# Substitutions in a nanobody directed at a clostridial cAMP-binding domain

The starting design is a 121-residue nanobody (VHH) modelled against a Clostridium cAMP-binding domain of the kind found in CRP and in the regulatory subunits of cAMP-dependent protein kinases. It sits across strands and loops of the target, using its three CDRs and part of its framework.

Target sequence: MEEYLEVLQKCSIFKGMENEYIKNILKEKNYKIVNYNKGDIIAIEDSECEYIGIVLSGSVEIENIYESGRSLTIQRFIEGSTFGEAIVFSTRKTYPATVMASVKSNIMFIPNNTIVELCSSDKNFLWNFMSLLSEKVLMINNKMKIISLSSIRQKLAKFILEQVNIQKSEKIKLNVNKKELAEYLGIQRPSLSRELIRMQEDGILESNKNEINVLDMNALKEIMCK

Starting nanobody sequence: QVQLQESGGGLVQPGGSLRLSCAASGFSNIPPQMYWVRQAPEKGLEWVSTIDFPLDFNYYKESVKGRFTVSRDNAKNTLYLQMNSLKPEDAAQYYCATARSDDSRIVDFYRGQGTQVTVSS

Folding the sequences together gives this model.
């Protein structure tokens, strides 16, 4: 645990706490640190969520998995990130998508009852936990504005911009075919194909079977502005 | 090469019990999770339970919670699914499974041949 105090200090639930403070509030608390290899499944979709996870090292990704076994990354968590906090106290307590290690990773798991203990005994921790949830609600509201976009070009631009952020690259790799992507976006496959061709002809991107390479990021962002 | 073989299925009356087994071999590394999944006729695969090795905890689909129990015998590399208070909706082909994402970001779900559980009307 001591080797991870600096990472925990970066985590939003420990925001503003010094290393000794974090060490003391976690002293004798029920948590586990688990090492995962690249490609390990941490939690499969629909399984029950009993813990909050903190990425101590490495990277964790949220994946939609299709019948073919192909996956589409919808979110990535890096060192200092939390996951499961929006699920663990919900009515159903189930993962809406599969969580996996994208590289060798160390994850701290804190049980839901330990989170309750920490909130009950430490006002700073309670405030930080409430702030974590509050910021997630604001983030979701902003994403909902984007999802209400009506045009196919806007839906593609939103998807591509999100993948650029997730993959940290303007050359994004697709784990799914165009039919699966069309289903994800809620559009017809031929309409997806035609719009990709149009965007390529406009010089916004290059598309092949497995990749989309953004050529004009400003043009892509302008699609979102209507 | 990984081999998973399910057994112990059969015909039971409603309210009856069955114990399924999954013999596992050929692992070079123990995966962090293994699963029981099931498939009824003309339906997709349905997750039933998870055995989480690092957390030493088992998870269950809500509809089977309290009725099904997973366990393991590490000396025999065998997983078990004890099914009690069986209902007609539990009738399905049952599989044990592992999953891992490869370098190409393809999630590889590996399972055995399955074992049939039938609950009489």
């Amino acid at each position: 645990m001591e080797e991870y105090l600096e990472v925990l200090q970066k985590c939003s639930i420990f925001k503003g706490m010094e290393n000794e403070y974090i060490k003391n509030i976690l002293k004798e608390k029920n948590y586990k640190i688990v090492n995962y290899n690249k490609g390990d499944i941490i939690a499969i979709e629909d399984s029950e969520c009993e813990y909050i996870g903190i990425v101590l090292s490495g990277s964790v990704e949220i994946e939609n998995i299709y019948e073919s076994g192909r996956s589409l990354t919808i979110q990535r968590f890096i060192e200092g990130s939390t996951f499961g906090e929006a699920i663990v106290f919900s009515t159903r307590k189930t993962y809406p998508a599969t969580v996996m290690a994208s590289v060798k990773s160390n994850i701290m798991f804190i049980p839901n009852n330990t989170i309750v203990e920490l909130c009950s005994s430490d006002k700073n921790f309670l405030w930080n936990f409430m702030s974590l949830l509050s910021e997630k609600v604001l983030m979701i509201n902003n994403k909902m504005k984007i999802i209400s976009l009506s045009s196919i070009r806007q839906k593609l631009a939103k998807f591509i911009l999100e993948q650029v952020n997730i993959q940290k690259s303007e050359k994004i790799k697709l784990n799914v075919n165009k039919k699966e992507l069309a289903e994800y976006l809620g559009i017809q496959r031929p309409s997806l194909s035609r719009e990709l061709i149009r965007m390529q002809e406009d010089g916004i991107l290059e598309s092949n079977k497995n990749e989309i390479n953004v050529l004009d990021m400003n043009a892509l962002k302008e699609i979102m502005c209507k | 090469q990984v081999q998973l073989q399910e057994s112990g299925g059969g015909l039971v009356q409603p309210g009856g019990s069955l114990r399924l087994s999954c013999a596992a071999s050929g692992f070079s590394n123990i995966p962090p999770q293994m699963y029981w999944v099931r498939q009824a006729p003309e339906k997709g695969l349905e997750w039933v339970s998870t055995i989480d090795f690092p957390l030493d905890f088992n998870y269950y689909k809500e509809s089977v919670k309290g009725r099904f129990t997973v366990s393991r015998d590490n000396a025999k590399n065998t997983l078990y699914l004890q099914m009690n208070s069986l209902k007609p909706e539990d009738a399905a082909q049952y599989y044990c499974a592992t999953a891992r994402s490869d370098d190409s970001r393809i999630v590889d779900f590996y399972r055995g041949q399955g074992t049939q559980v039938t609950v009489s009307s």

Numbering is sequential along each chain and follows no antibody scheme. CDR1 lies against the target between Y36 and I44, CDR2 sits near target K32, E50 and Y51, and CDR3 extends from the target loop around G39 to the strands carrying E61 and T73. All structures and effects described here come from computational prediction, not from measurement. Each mutant is built on and compared with the baseline, the best design at that point.

## S104G

S104G, in CDR3, is expected to weaken binding. Binder S104 has no persistent contact with the target, so lost contacts do not explain why the mutant cannot be placed reliably. Glycine may make the loop too flexible. The starting design remains the baseline.

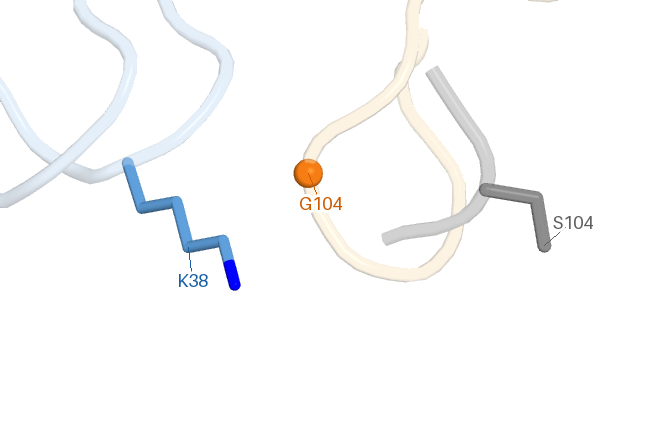
S104G overlaid on the earlier design's pose near target K38, with the old side chain gray, the new residue orange and the target's residues blue. Throughout, dashed lines are the polar contacts of just the one model drawn; only those that persist from model to model count as bonds in the text.

## R105Q

Introducing R105Q into CDR3 lowers the predicted affinity. Binder R105 forms salt bridges with target E61 and E63, a hydrogen bond to T73 and a backbone hydrogen bond to S71. Glutamine can still donate hydrogen bonds but is shorter and uncharged, which probably suits this acidic patch poorly. The mutant's pose is uncertain, and arginine stays.

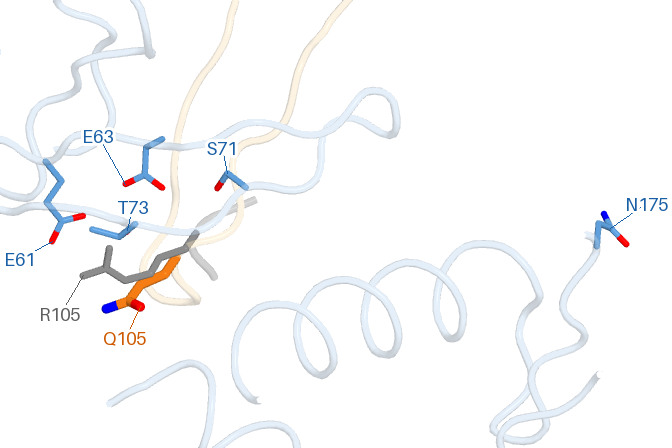
R105Q with target E61, E63, S71 and T73.

## R105Y

With R105Y at the same position, modelled binding is probably compromised. Tyrosine offers bulk and a hydroxyl group but no charge to pair with target E61 and E63, and no dependable binding mode emerges. Size alone appears unable to replace the arginine, which is kept.

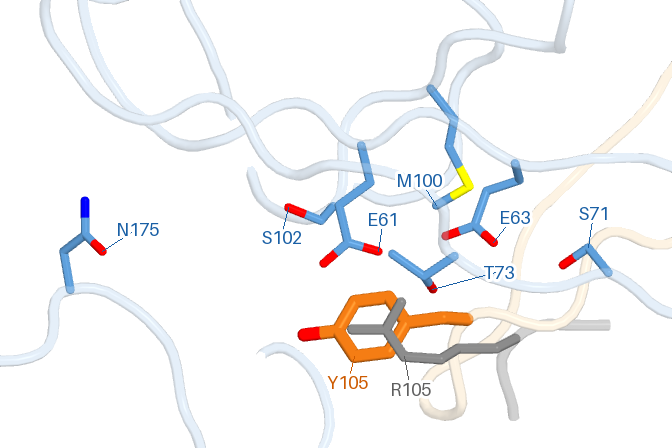
R105Y with target E61, E63, S71, T73 and M100.

## D52Y

With D52Y in CDR2, affinity is predicted to decrease. Binder D52 only grazes target I42. An aromatic ring could in principle extend that contact, but the mutant has no well-defined placement. The ring may not fit, or the aspartate may help to shape CDR2. The substitution is dropped.

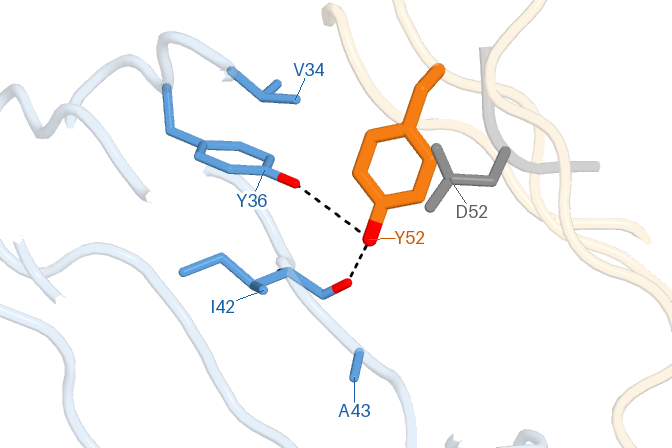
D52Y beside target V34, Y36, I42 and A43.

## Q33F

Relative to the baseline, Q33F in CDR1 is computed to be detrimental to binding. Binder Q33 hydrogen-bonds to the backbone of target I42. Phenylalanine cannot make this bond and may leave a polar backbone group without a partner, despite the hydrophobic side chains nearby. The mutant's contacts are unresolved, and Q33 is retained.

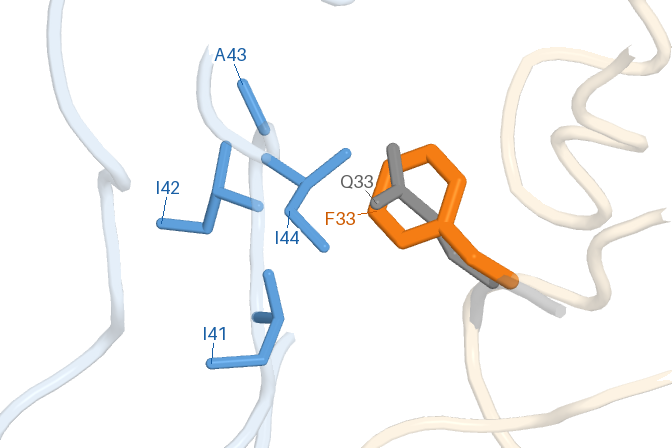
Q33F against target I41, I42, A43 and I44.

## Y35N

The expected effect of Y35N, also in CDR1, is weaker binding. Binder Y35 rests against target I44. The smaller, more polar asparagine probably cannot cover that hydrophobic side chain, although the modelled complex is too uncertain to show this. The baseline is unchanged.

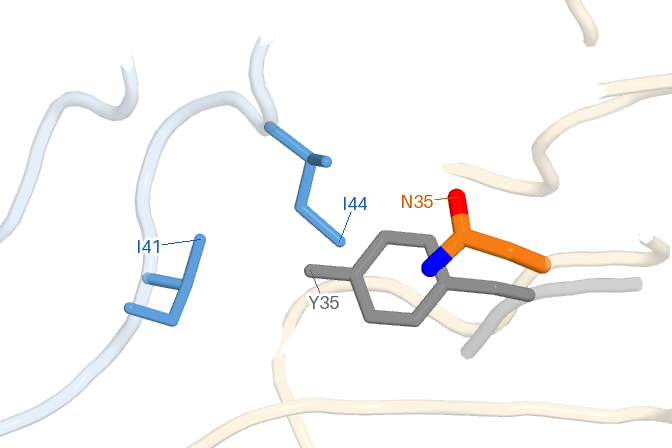
Y35N with target I41 and I44.

## Q33M

Introducing Q33M reduces the computed affinity. Methionine is close to glutamine in length and flexibility but lacks the amide that bonds to the backbone of target I42. Together with Q33F, this suggests that the position needs hydrogen bonding as well as a suitable shape. The mutant does not dock convincingly and is set aside.

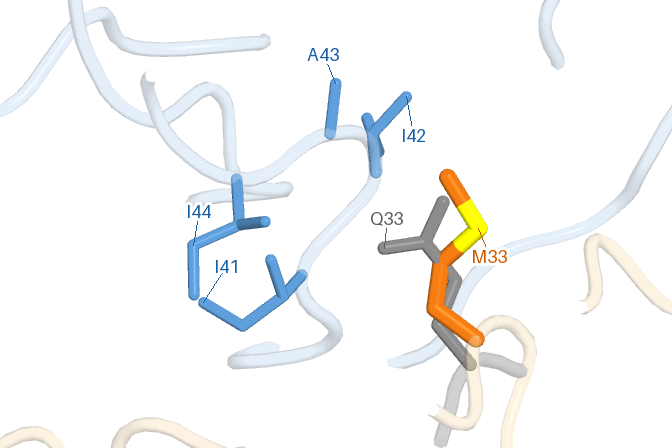
Q33M beside target I41 through I44.

## P32Y

If P32Y is made in CDR1, binding is predicted to suffer. Binder P32 lies against target Y36 and D40, whereas the tyrosine has no contacts that can be assigned with confidence. Proline is compact and restrains the backbone, so its replacement may crowd the interface or loosen the loop. P32 stays.

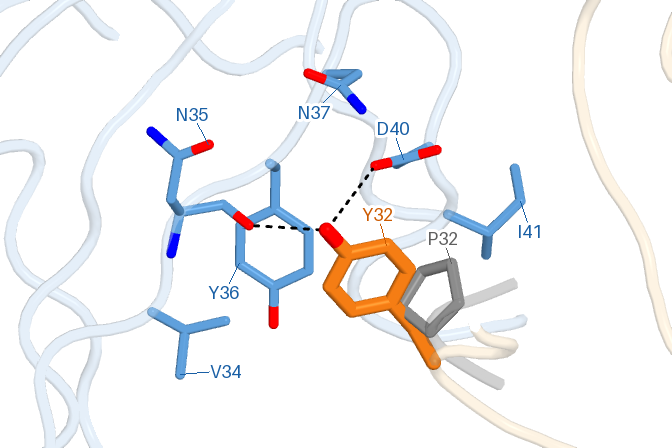
P32Y with target V34, Y36, D40 and neighbouring residues.

## V107G

With V107G in CDR3, affinity is expected to fall. Binder V107 packs against target I65 and makes a main-chain hydrogen bond with the backbone of G69. Glycine removes the packing side chain, and its flexibility may also make the bond harder to hold. The mutant lacks a reliable pose and is not carried forward.

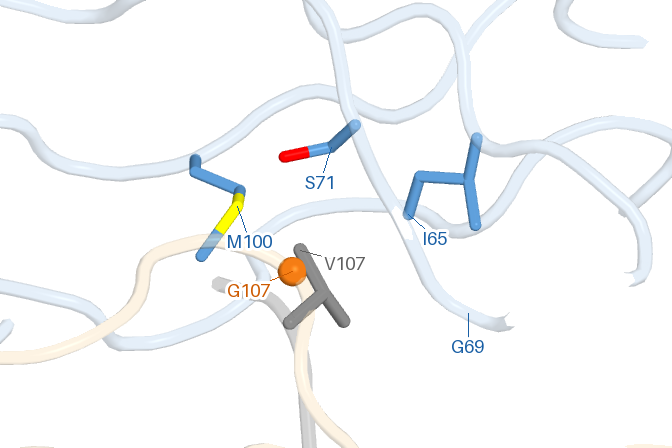
V107G with target I65, G69, S71 and M100.

## A99L

Relative to the baseline, A99L in CDR3 is predicted to benefit binding. Binder A99 scarcely reaches target I41, whereas leucine packs against both I41 and I44. The longer aliphatic side chain probably fills space over this hydrophobic part of the loop. Further along CDR3, binder I106 gains contact with target R70. The A99L mutant becomes the baseline.

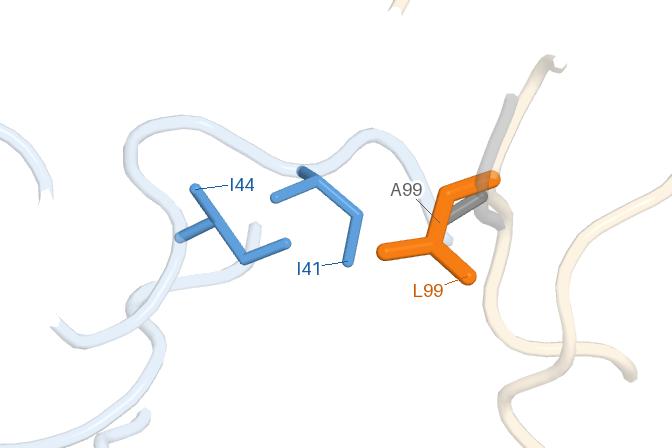
A99L with target I41 and I44.

## I106L

I106L, in CDR3 of the new baseline, is expected to weaken binding. Binder I106 lies against target G69 and R70, while leucine keeps only the G69 contact. The side chains are isomers, so the difference probably reflects shape, with the β-branched isoleucine fitting better against R70. Isoleucine is retained.

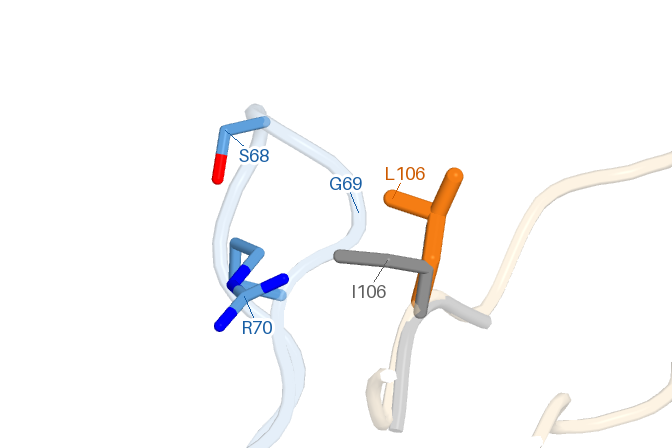
I106L beside target S68, G69 and R70.

## D52L

Introducing D52L into CDR2 sharply lowers the predicted affinity. The marginal contact of binder D52 with target I42 does not account for so large an effect, and the mutant cannot be positioned with confidence. As both leucine and tyrosine fare poorly, the site may need a small or acidic residue. D52 stays.

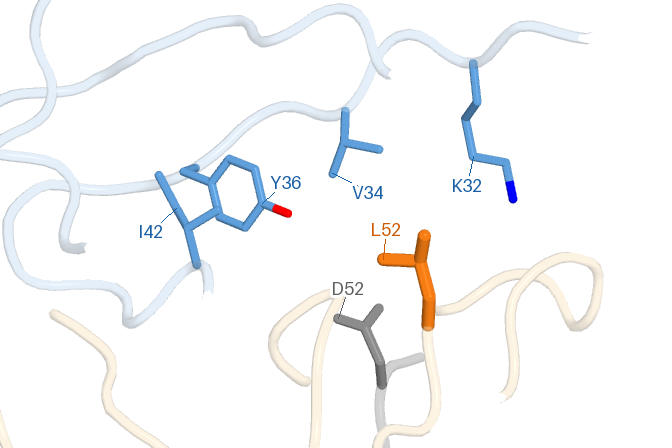
D52L with target K32, V34, Y36 and I42.

## R105G

If R105G is made, modelled binding is severely compromised. In this baseline, binder R105 pairs with target E61 and E63 and hydrogen-bonds to T73, while its main chain bonds to S71. Glycine could keep the main-chain bonds in principle, yet no credible pose results. Glutamine, tyrosine and glycine all lack the positive charge, the likeliest common cause. The mutant is discarded.

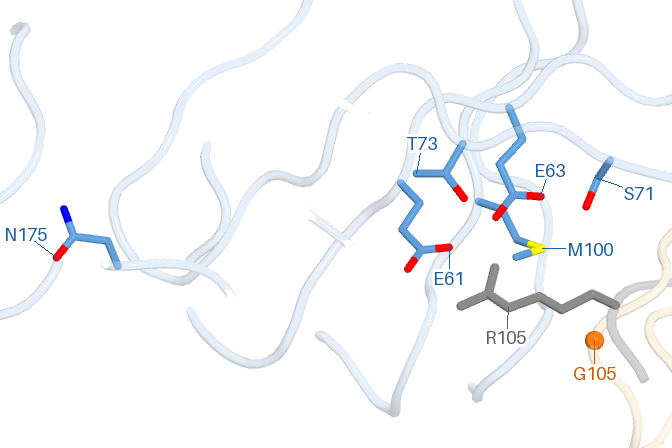
R105G with target E61, E63, S71 and T73.

## S101N

With S101N in CDR3, affinity is predicted to drop steeply. Binder S101 touches target M100 and forms a backbone-to-backbone hydrogen bond with G39. Such a close approach may leave no room for the larger asparagine, though the mutant's geometry is uncertain. Serine is kept.

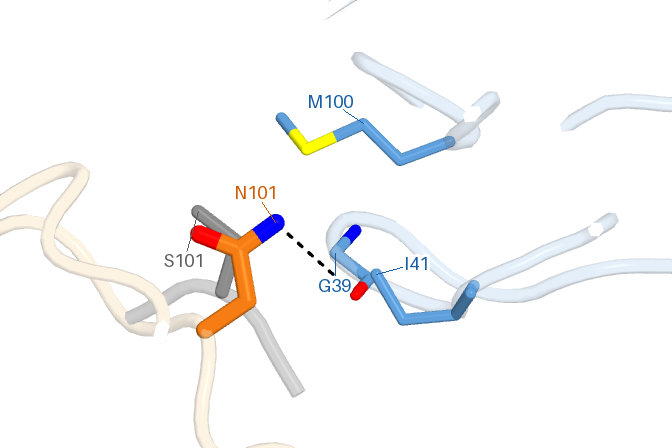
S101N with target G39, I41 and M100.

## Q33N

Compared with the baseline, Q33N is computed to be strongly detrimental to binding. Asparagine preserves the amide but is one methylene shorter, so it may fall short of the backbone of target I42. Its placement is unresolved. With the phenylalanine and methionine mutants, this suggests a need for both the amide and the reach of glutamine, which remains.

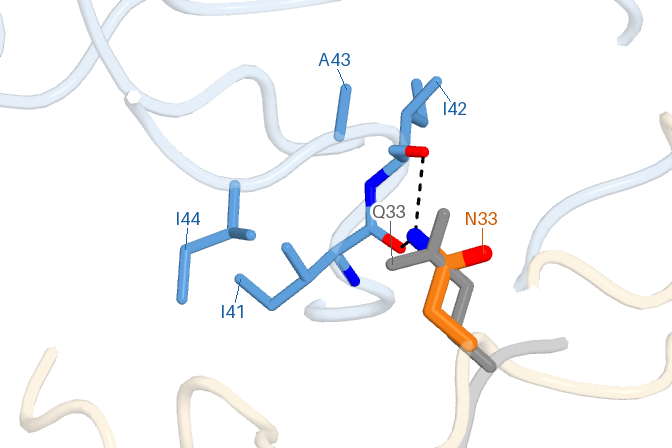
Q33N against target I41, I42, A43 and I44.

## D103Q

D103Q, in CDR3, is expected to weaken binding greatly. Binder D103 forms a salt bridge with target K38. Neutral glutamine cannot supply the same attraction, which may be why the mutant settles into no clear binding mode. The baseline keeps D103.

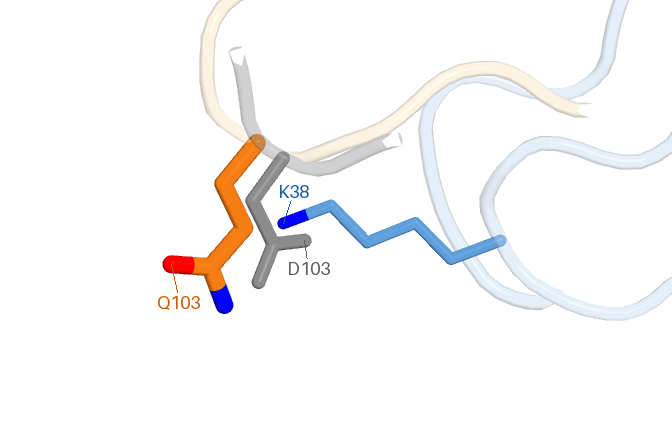
D103Q with target K38.

## F57K

Introducing F57K into CDR2 greatly increases the predicted affinity. In the baseline, binder F57 rests on target Y51. Lysine keeps that contact and adds a salt bridge with target E50, so its aliphatic stem and charged tip probably suit this acidic edge better than a phenyl ring does. Elsewhere, binder Y59 gains packing against target E50, and binder P54 loses a backbone hydrogen bond to target K32. The substitution is carried forward.

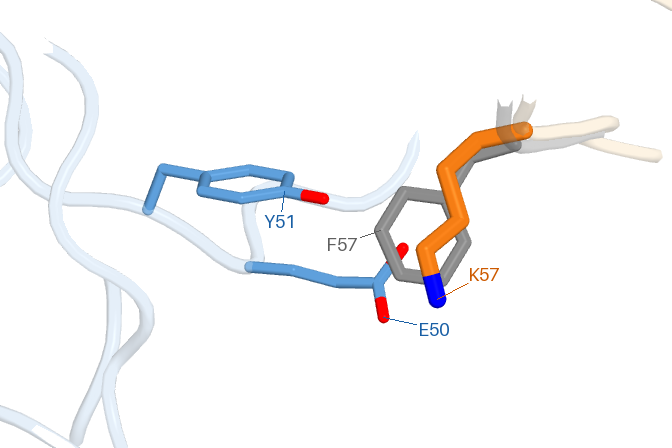
F57K with target E50 and Y51.

## The design with A99L and F57K

The best design overall combines A99L and F57K. It is predicted to bind far better than the starting design, and its interface is modelled with moderate confidence.

Final nanobody sequence: QVQLQESGGGLVQPGGSLRLSCAASGFSNIPPQMYWVRQAPEKGLEWVSTIDFPLDKNYYKESVKGRFTVSRDNAKNTLYLQMNSLKPEDAAQYYCATLRSDDSRIVDFYRGQGTQVTVSS

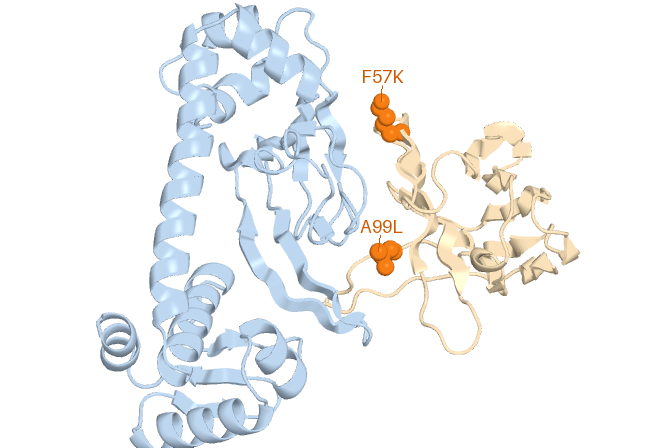
The whole final complex, with the target pale blue, the binder pale orange and the substituted side chains, K57 and L99, as orange spheres.

## What this target wants from a binder

The predictions favor complementary charges around a hydrophobic patch. Binder R105 meets target E61 and E63, binder K57 meets target E50, and binder D103 meets target K38. Target I41 and I44 appear to prefer substantial nonpolar cover, supplied by binder L99 and, at I44, by the ring of binder Y35. Binder W47, P54, L55, Y59, K65, R100 and F109 also contact the target, but their importance is untested.

Close to the target's backbone, the predictions favor a precise fit: proline at binder position 32, a full-length glutamine at 33, a small serine at 101, and β-branched hydrophobic residues at 106 and 107. They argue against neutralizing binder positions 103 or 105, placing bulky residues at 52, or putting glycine at 104, 105 or 107. Even conservative exchanges such as Q33N and I106L carry a predicted cost, so side-chain length and branching deserve attention alongside chemical class.